Swapping side chains on a minibinder for a glutaredoxin family protein

A leucine in a surface loop marked this binding site, offering a nonpolar side chain between a hydrophobic patch and a group of more polar loop positions. It belonged to the target, a glutaredoxin family protein from Chloroflexota, which was paired with a helical minibinder of 94 residues. All structures described here were computer models of the two proteins together, and all binding outcomes were predictions drawn from them, not measurements.

Target sequence: MPEVILYRQAACAACGPVERFLRERGVPFVSKDIGADPQALEEFVRLGYLSTPVTVIDGTPVPGFQPKRLAQLLQRAAEREGG

Starting binder sequence: PSLREKIREILREYRRKLRENARQFREKMRRLARAYARAVAAGGEGGGEDEESMSTAQVLRAMRDYILQQAGFAALLAEYYSRRIARAIREALA

Modelled complex:
Amino acid sequence: MPEVILYRQAACAACGPVERFLRERGVPFVSKDIGADPQALEEFVRLGYLSTPVTVIDGTPVPGFQPKRLAQLLQRAAEREGG
Amino acid sequence: PSLREKIREILREYRRKLRENARQFREKMRRLARAYARAVAAGGEGGGEDEESMSTAQVLRAMRDYILQQAGFAALLAEYYSRRIARAIREALA
């Protein structure tokens, strides 16, 4: 089971598409709103990205909605966990 | 490092983030402007999620949403760095 964190804001057009992508694939994730959570904001600033969403899969960040990249990382994570 | 040096370092980091943010904003807006021009040339129609296949309506929405998102993030950065300066001051007075 990969560790998936989604960094988001309230005004975030591409966040919905990422969430839908993850839900359709049955991938549990932790959603962190950088506007509501000061710790999430600190984490996000340290990642070095300047807009949401950023999806972190087993420590690998994916900025924006990149369905091919997300699928690749989720597949690799599944292979590591169970083959 | 002195309090003055700590504040200078925090402000230097903040200015660096602002410059990076401005550069990425300009780059994204240029890309959306090109997407708009292409959509106009194609008759205003489209429907893909890629910038290259977007309709004029989709591009305008993306511009608005990106501008609003950028404004929100700039406010969060200002809040974050203000809190770091305040923390540095409190620690120096403790």

That leucine was the target's Leu50. In the starting model, Gln24 on the binder's first helix rested against it, while the second helix supplied the other main contacts. There, Asp65 lay against target Ala13, and Gln69 met target Ala11 and hydrogen-bonded to Thr52. Binder Phe73 touched the target's Ile34, Phe44 and Leu50, binder Leu76 covered its Ile34, Gly35 and Leu41, and binder Tyr80 lay along its Leu41, Glu42 and Val45.

A script chose the swaps, all in the binder. Each step was compared with the baseline, meaning the best design up to that point, which at first was the starting sequence.

In step 1, p.Leu76Arg was predicted to bind more weakly. Leu76, on the second helix, had fitted against the target's Ile34, Gly35 and Leu41. With arginine, the binder could not be placed reliably, so no new contacts could be read. A long, charged side chain was plausibly a poor partner for this nonpolar patch. The baseline kept leucine.

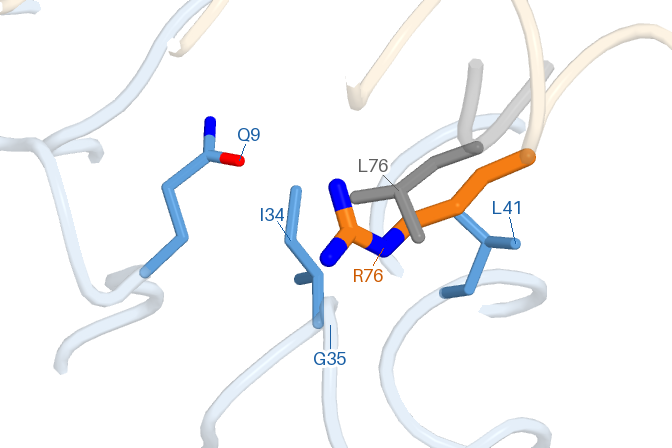
The p.Leu76Arg swap near target Gln9, Ile34, Gly35 and Leu41, with the old side chain in gray, the new one in orange and target residues in blue. Here and below, any dashes link polar atoms that lie close in one sampled model; only those that persist from model to model count as bonds in the text.

Step 2 made p.Leu76Ala, and the modelled interface deteriorated. Again the position of the binder was too uncertain to interpret. Alanine brought no charge, but its methyl group could hardly fill the space leucine had occupied against target Ile34, Gly35 and Leu41. Together, the two swaps suggested that this position needed both nonpolar character and enough bulk. Leu76 stayed.

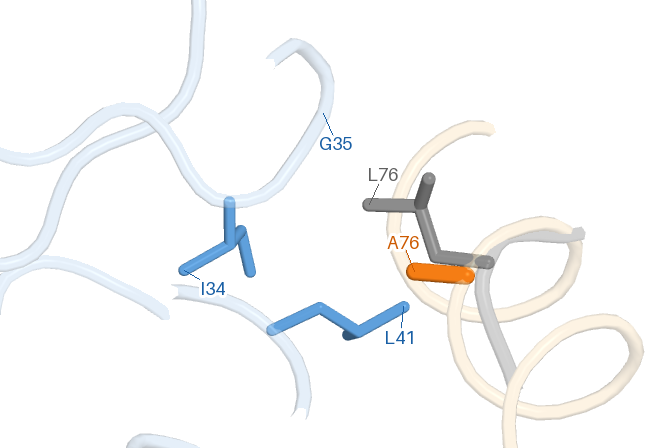
The p.Leu76Ala swap beside target Ile34, Gly35 and Leu41.

The swap in step 3, p.Ala57Pro, left predicted binding about the same. Neither residue made lasting contact with the target. Proline usually disrupts the middle of a helix but is often accepted near its beginning, which may explain its tolerance this early in the second helix. It was not carried forward.

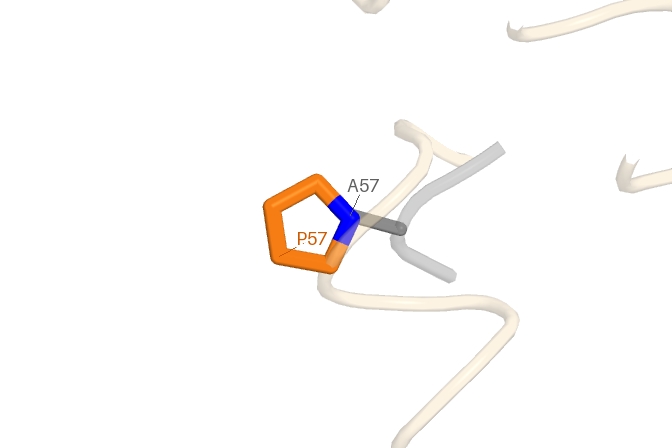
The p.Ala57Pro swap, with no target residue near enough to be drawn.

With p.Glu79Leu in step 4, the binder was predicted to bind more tightly. The contacts did not explain this, since neither glutamate nor leucine at this second-helix position consistently touched the target. Leucine favors helices and its arrival removed a negative charge, so an indirect effect was possible, though unproven. Leu79 entered the baseline.

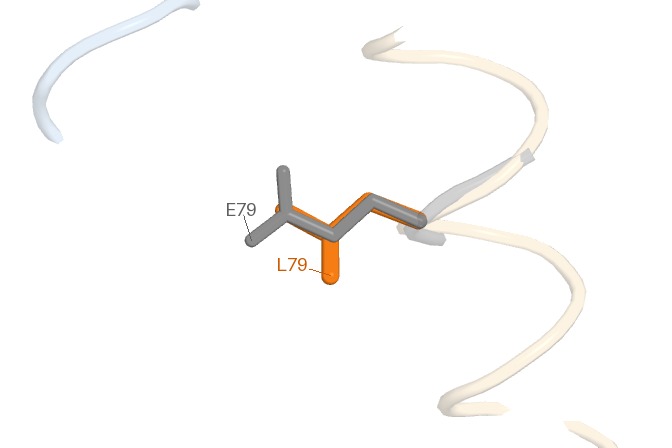
The p.Glu79Leu swap, with no target residue close enough to appear.

Step 5 introduced p.Gln24Glu, which was expected neither to help nor to hurt. Glutamate leaned on target Leu50 from the first helix just as glutamine had. The two are nearly the same shape, so the contact probably depended little on whether the tip was charged. The baseline retained Gln24.

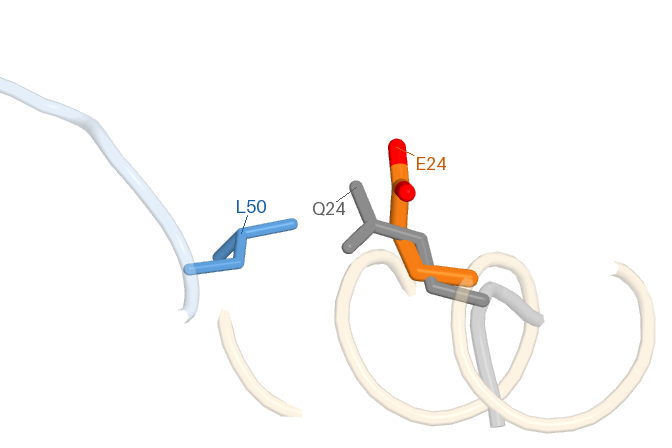
The p.Gln24Glu swap next to target Leu50.

In step 6, p.Glu20Arg made no clear difference to predicted binding. Glu20, on the first helix, had only grazed target Leu50. Arginine settled against that leucine and hydrogen-bonded to the backbone of target Gly48, while binder Asn21 also came against Leu50. A surface hydrogen bond has to compete with water, which may be why the added contacts brought no gain. The swap was set aside.

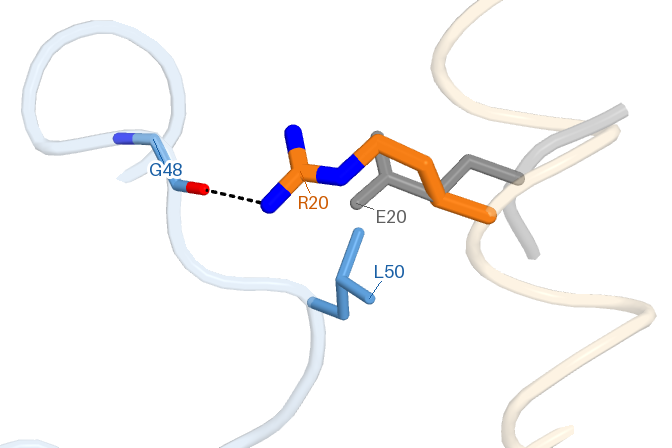
The p.Glu20Arg swap with target Gly48 and Leu50.

Step 7, p.Leu77Ile, was expected to hurt binding. Both side chains merely brushed target Val45, so the contacts gave no reason for the loss. Isoleucine branches closer to the backbone than leucine and may have fitted less comfortably into the second helix. Leu77 remained in the baseline.

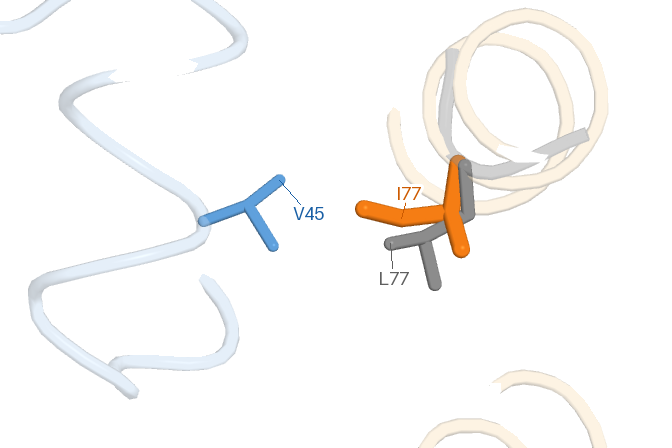
The p.Leu77Ile swap near target Val45.

After p.Tyr80His in step 8, the modelled interface was about as good as before. Histidine preserved tyrosine's contacts with Leu41, Glu42 and Val45 on the target's helix, and binder Arg87 gained a salt bridge to Glu42. A smaller aromatic ring apparently served this surface adequately, but offered no overall advantage. Tyr80 was kept.

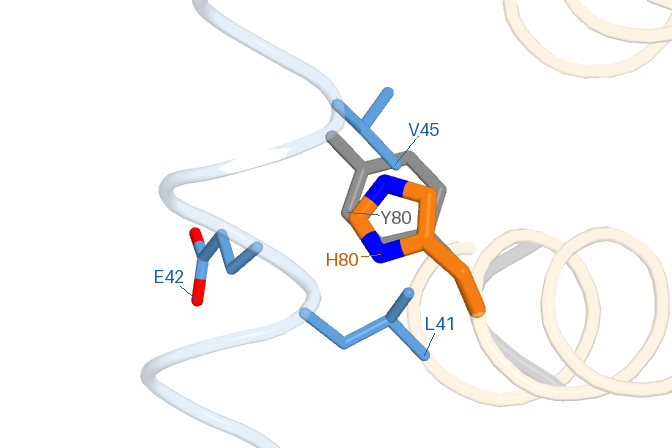
The p.Tyr80His swap against target Leu41, Glu42 and Val45.

Step 9 tried p.Gln24Ile, and predicted binding held steady. Where glutamine had rested on target Leu50, isoleucine made only a glancing contact. Since an amide, an acid and a branched hydrocarbon all fared alike here, position 24 seemed to contribute little that was specific. The baseline was unchanged.

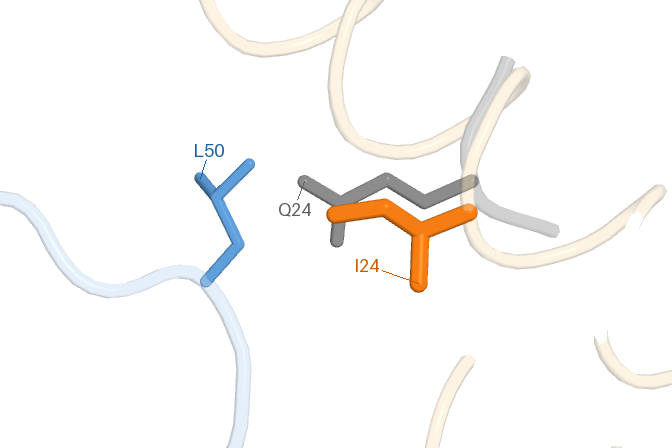
The p.Gln24Ile swap beside target Leu50.

The design carrying p.Tyr80Glu, in step 10, was predicted to bind more weakly. Glutamate still touched target Leu41 and Glu42, but lost Val45 and placed its negative charge close to that of Glu42. Elsewhere, binder Tyr81 came to rest on Val45 and binder Asn21 hydrogen-bonded to the backbone of target Leu50, without making up the loss. Given that histidine had been tolerated, charge repulsion and the missing ring were both likely contributors. The swap was dropped.

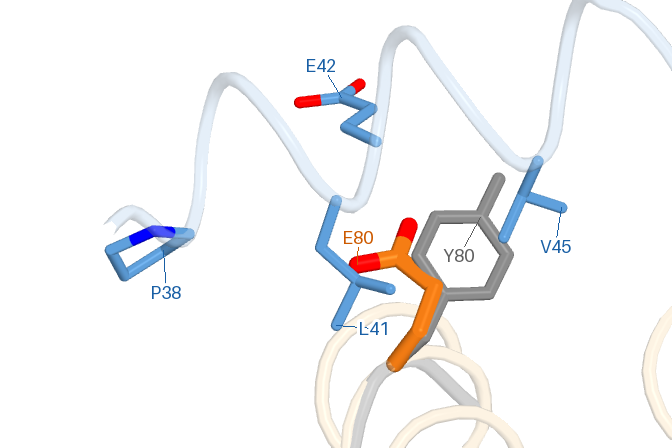
The p.Tyr80Glu swap among target Pro38, Leu41, Glu42 and Val45.

In step 11, p.Glu20Gln had no appreciable effect on predicted binding. Glutamine lay more fully against target Leu50 than glutamate had. As with arginine, closer contact from a polar side chain at this position appeared to be worth little. Glu20 stayed.

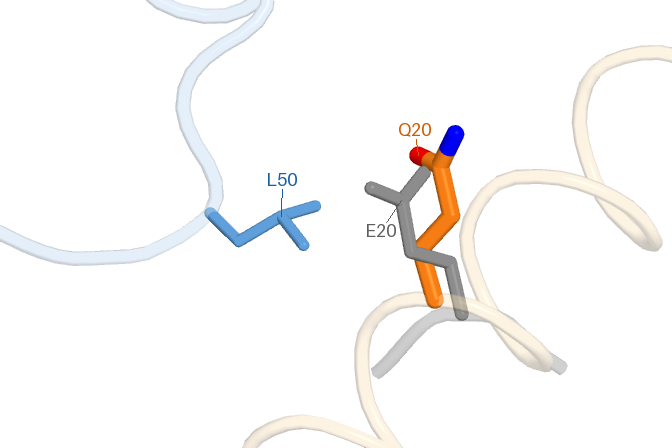
The p.Glu20Gln swap next to target Leu50.

Step 12 brought p.Phe73Met, and the modelled interface improved. Phenylalanine had contacted the target's Ile34, Phe44 and Leu50; methionine kept Phe44 and Leu50, gave up Ile34 and reached Ser51. Binder Gln69 also gained a hydrogen bond to Ser51, and binder Leu77 moved against Leu50. Methionine is nonpolar but more flexible than an aromatic ring, and it may have let the second helix settle more snugly along the target's loop. Met73 joined Leu79 in the baseline.

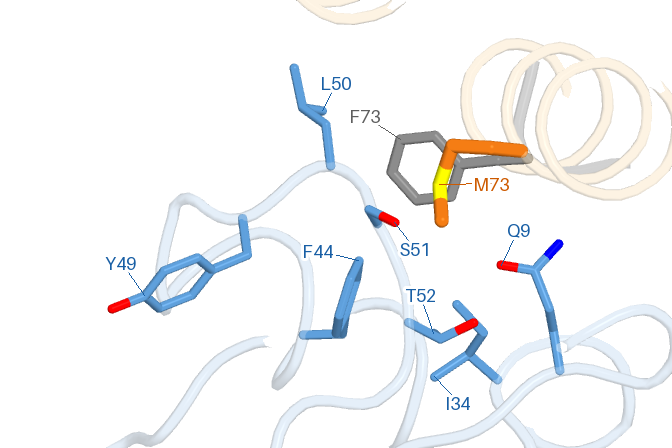
The p.Phe73Met swap surrounded by target Gln9, Ile34, Phe44, Tyr49, Leu50, Ser51 and Thr52.

Step 13 applied p.Glu20Arg to this new baseline, and predicted binding was essentially unchanged. Glu20 by now rested on target Leu50. Arginine kept that contact and again hydrogen-bonded to the backbone of target Gly48. Binder Lys17 also reached Leu50, but the bond from binder Gln69 to target Ser51 disappeared. Arginine had thus shown no advantage in either background, and it was not adopted.

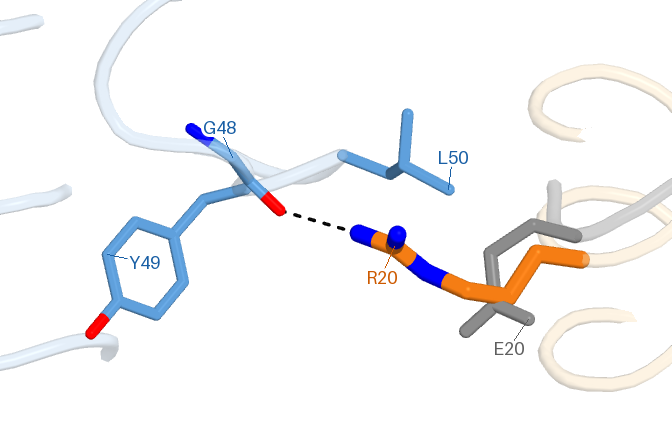
The p.Glu20Arg swap with target Gly48, Tyr49 and Leu50.

For p.Gly72Val in step 14, the prediction was neither tighter nor weaker binding. Glycine, on the second helix, had just skimmed target Gln9. Valine extended this faint contact to Ala10 and Ala11, while binder Gln69 lost its bond to target Ser51. There seemed to be room for a side chain, but little for valine to grip. The baseline kept Gly72.

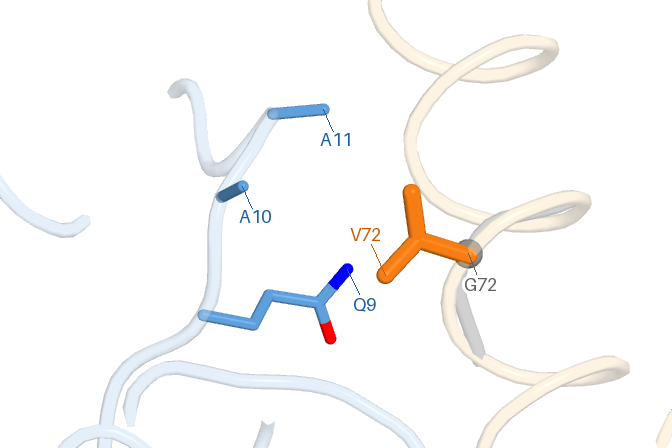
The p.Gly72Val swap near target Gln9, Ala10 and Ala11.

Step 15 made p.Gln69Asn, leaving the modelled interface no better or worse. Gln69 had lain against target Gln9 and Ala11, hydrogen-bonding to Ser51, Thr52 and the backbones of Ala13 and Thr52. The shorter asparagine lost the bonds to Ala13 and Ser51, kept those to Thr52, and added bonds to Gln9 and the backbone of Ala11. The bond from its own backbone to Gln9 persisted, and binder Asp65 regained contact with target Ala13. These loops apparently offered partners for an amide of either length. Gln69 was retained.

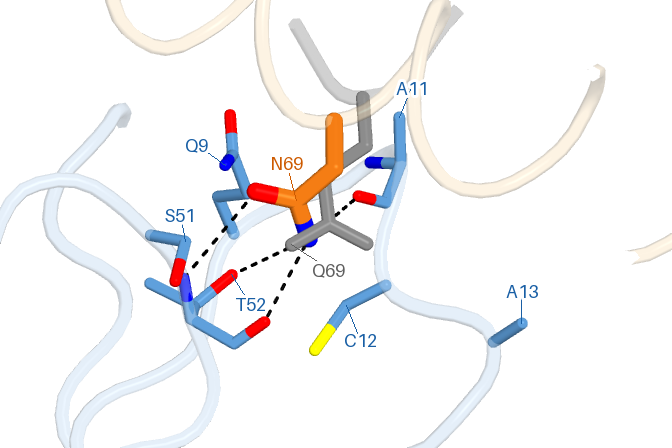
The p.Gln69Asn swap among target Gln9, Ala11, Cys12, Ala13, Ser51 and Thr52.

With p.Asn21Phe in step 16, the binder was predicted to bind much more tightly. Asn21, on the first helix, had scarcely reached target Leu50, whereas phenylalanine pressed against it. The second helix gained contacts too: binder Gln69 met target Cys12, binder Gln70 hydrogen-bonded to the backbone of Leu50, and binder Met73 reached target Ile34. The ring probably shielded the leucine from water and may have helped seat the whole binder. Phe21 was carried forward.

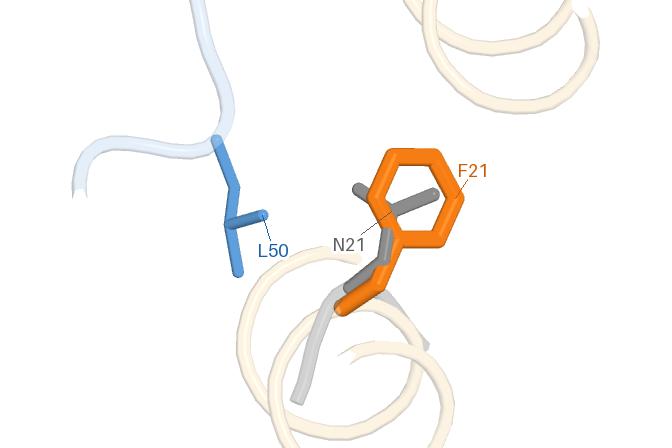
The p.Asn21Phe swap against target Leu50.

The best design overall combined p.Asn21Phe, p.Phe73Met and p.Glu79Leu. It was predicted to bind far more tightly than the starting binder, and its interface was modelled with confidence.

Final binder sequence: PSLREKIREILREYRRKLREFARQFREKMRRLARAYARAVAAGGEGGGEDEESMSTAQVLRAMRDYILQQAGMAALLALYYSRRIARAIREALA

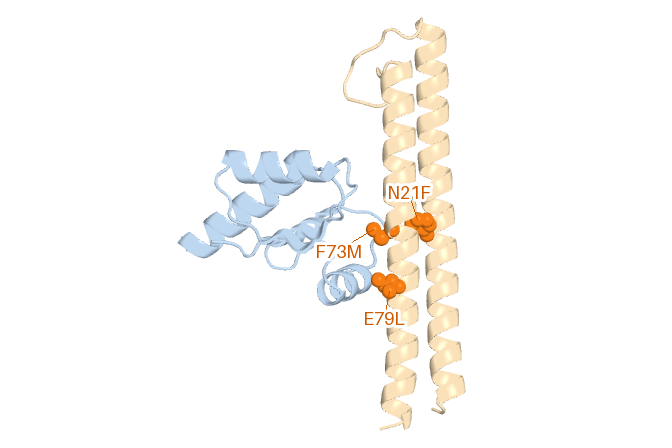
The whole final complex, with the target in pale blue, the binder in pale orange and side chains that differ from the start as orange spheres.

Against this target, the predictions favored enclosing Leu50 with nonpolar side chains from both binder helices. That meant a large ring at binder position 21, a flexible methionine at 73 that also reached target Ile34 and Phe44, and leucine at 77. The target's Ile34, Gly35 and Leu41 patch was best served by leucine at 76, and its Leu41, Glu42 and Val45 surface by a ring at 80, either tyrosine or histidine. The loops bearing target Gln9 and Thr52 suited a hydrogen-bonding amide at 69. In the final model, binder Arg83 against target Pro38 and a salt bridge from binder Arg87 to target Glu42 completed the edge, though neither position was varied. Leucine was also favored over glutamate at 79, for reasons the contacts did not reveal.

The predictions argued against arginine or alanine at binder position 76, isoleucine at 77, and an acidic side chain at 80 beside the target's Glu42. The swaps tried at 20, 24, 57 and 72 changed little, even when they added contacts. The largest predicted gain came from replacing a small polar side chain with a nonpolar one big enough to cover the target's Leu50.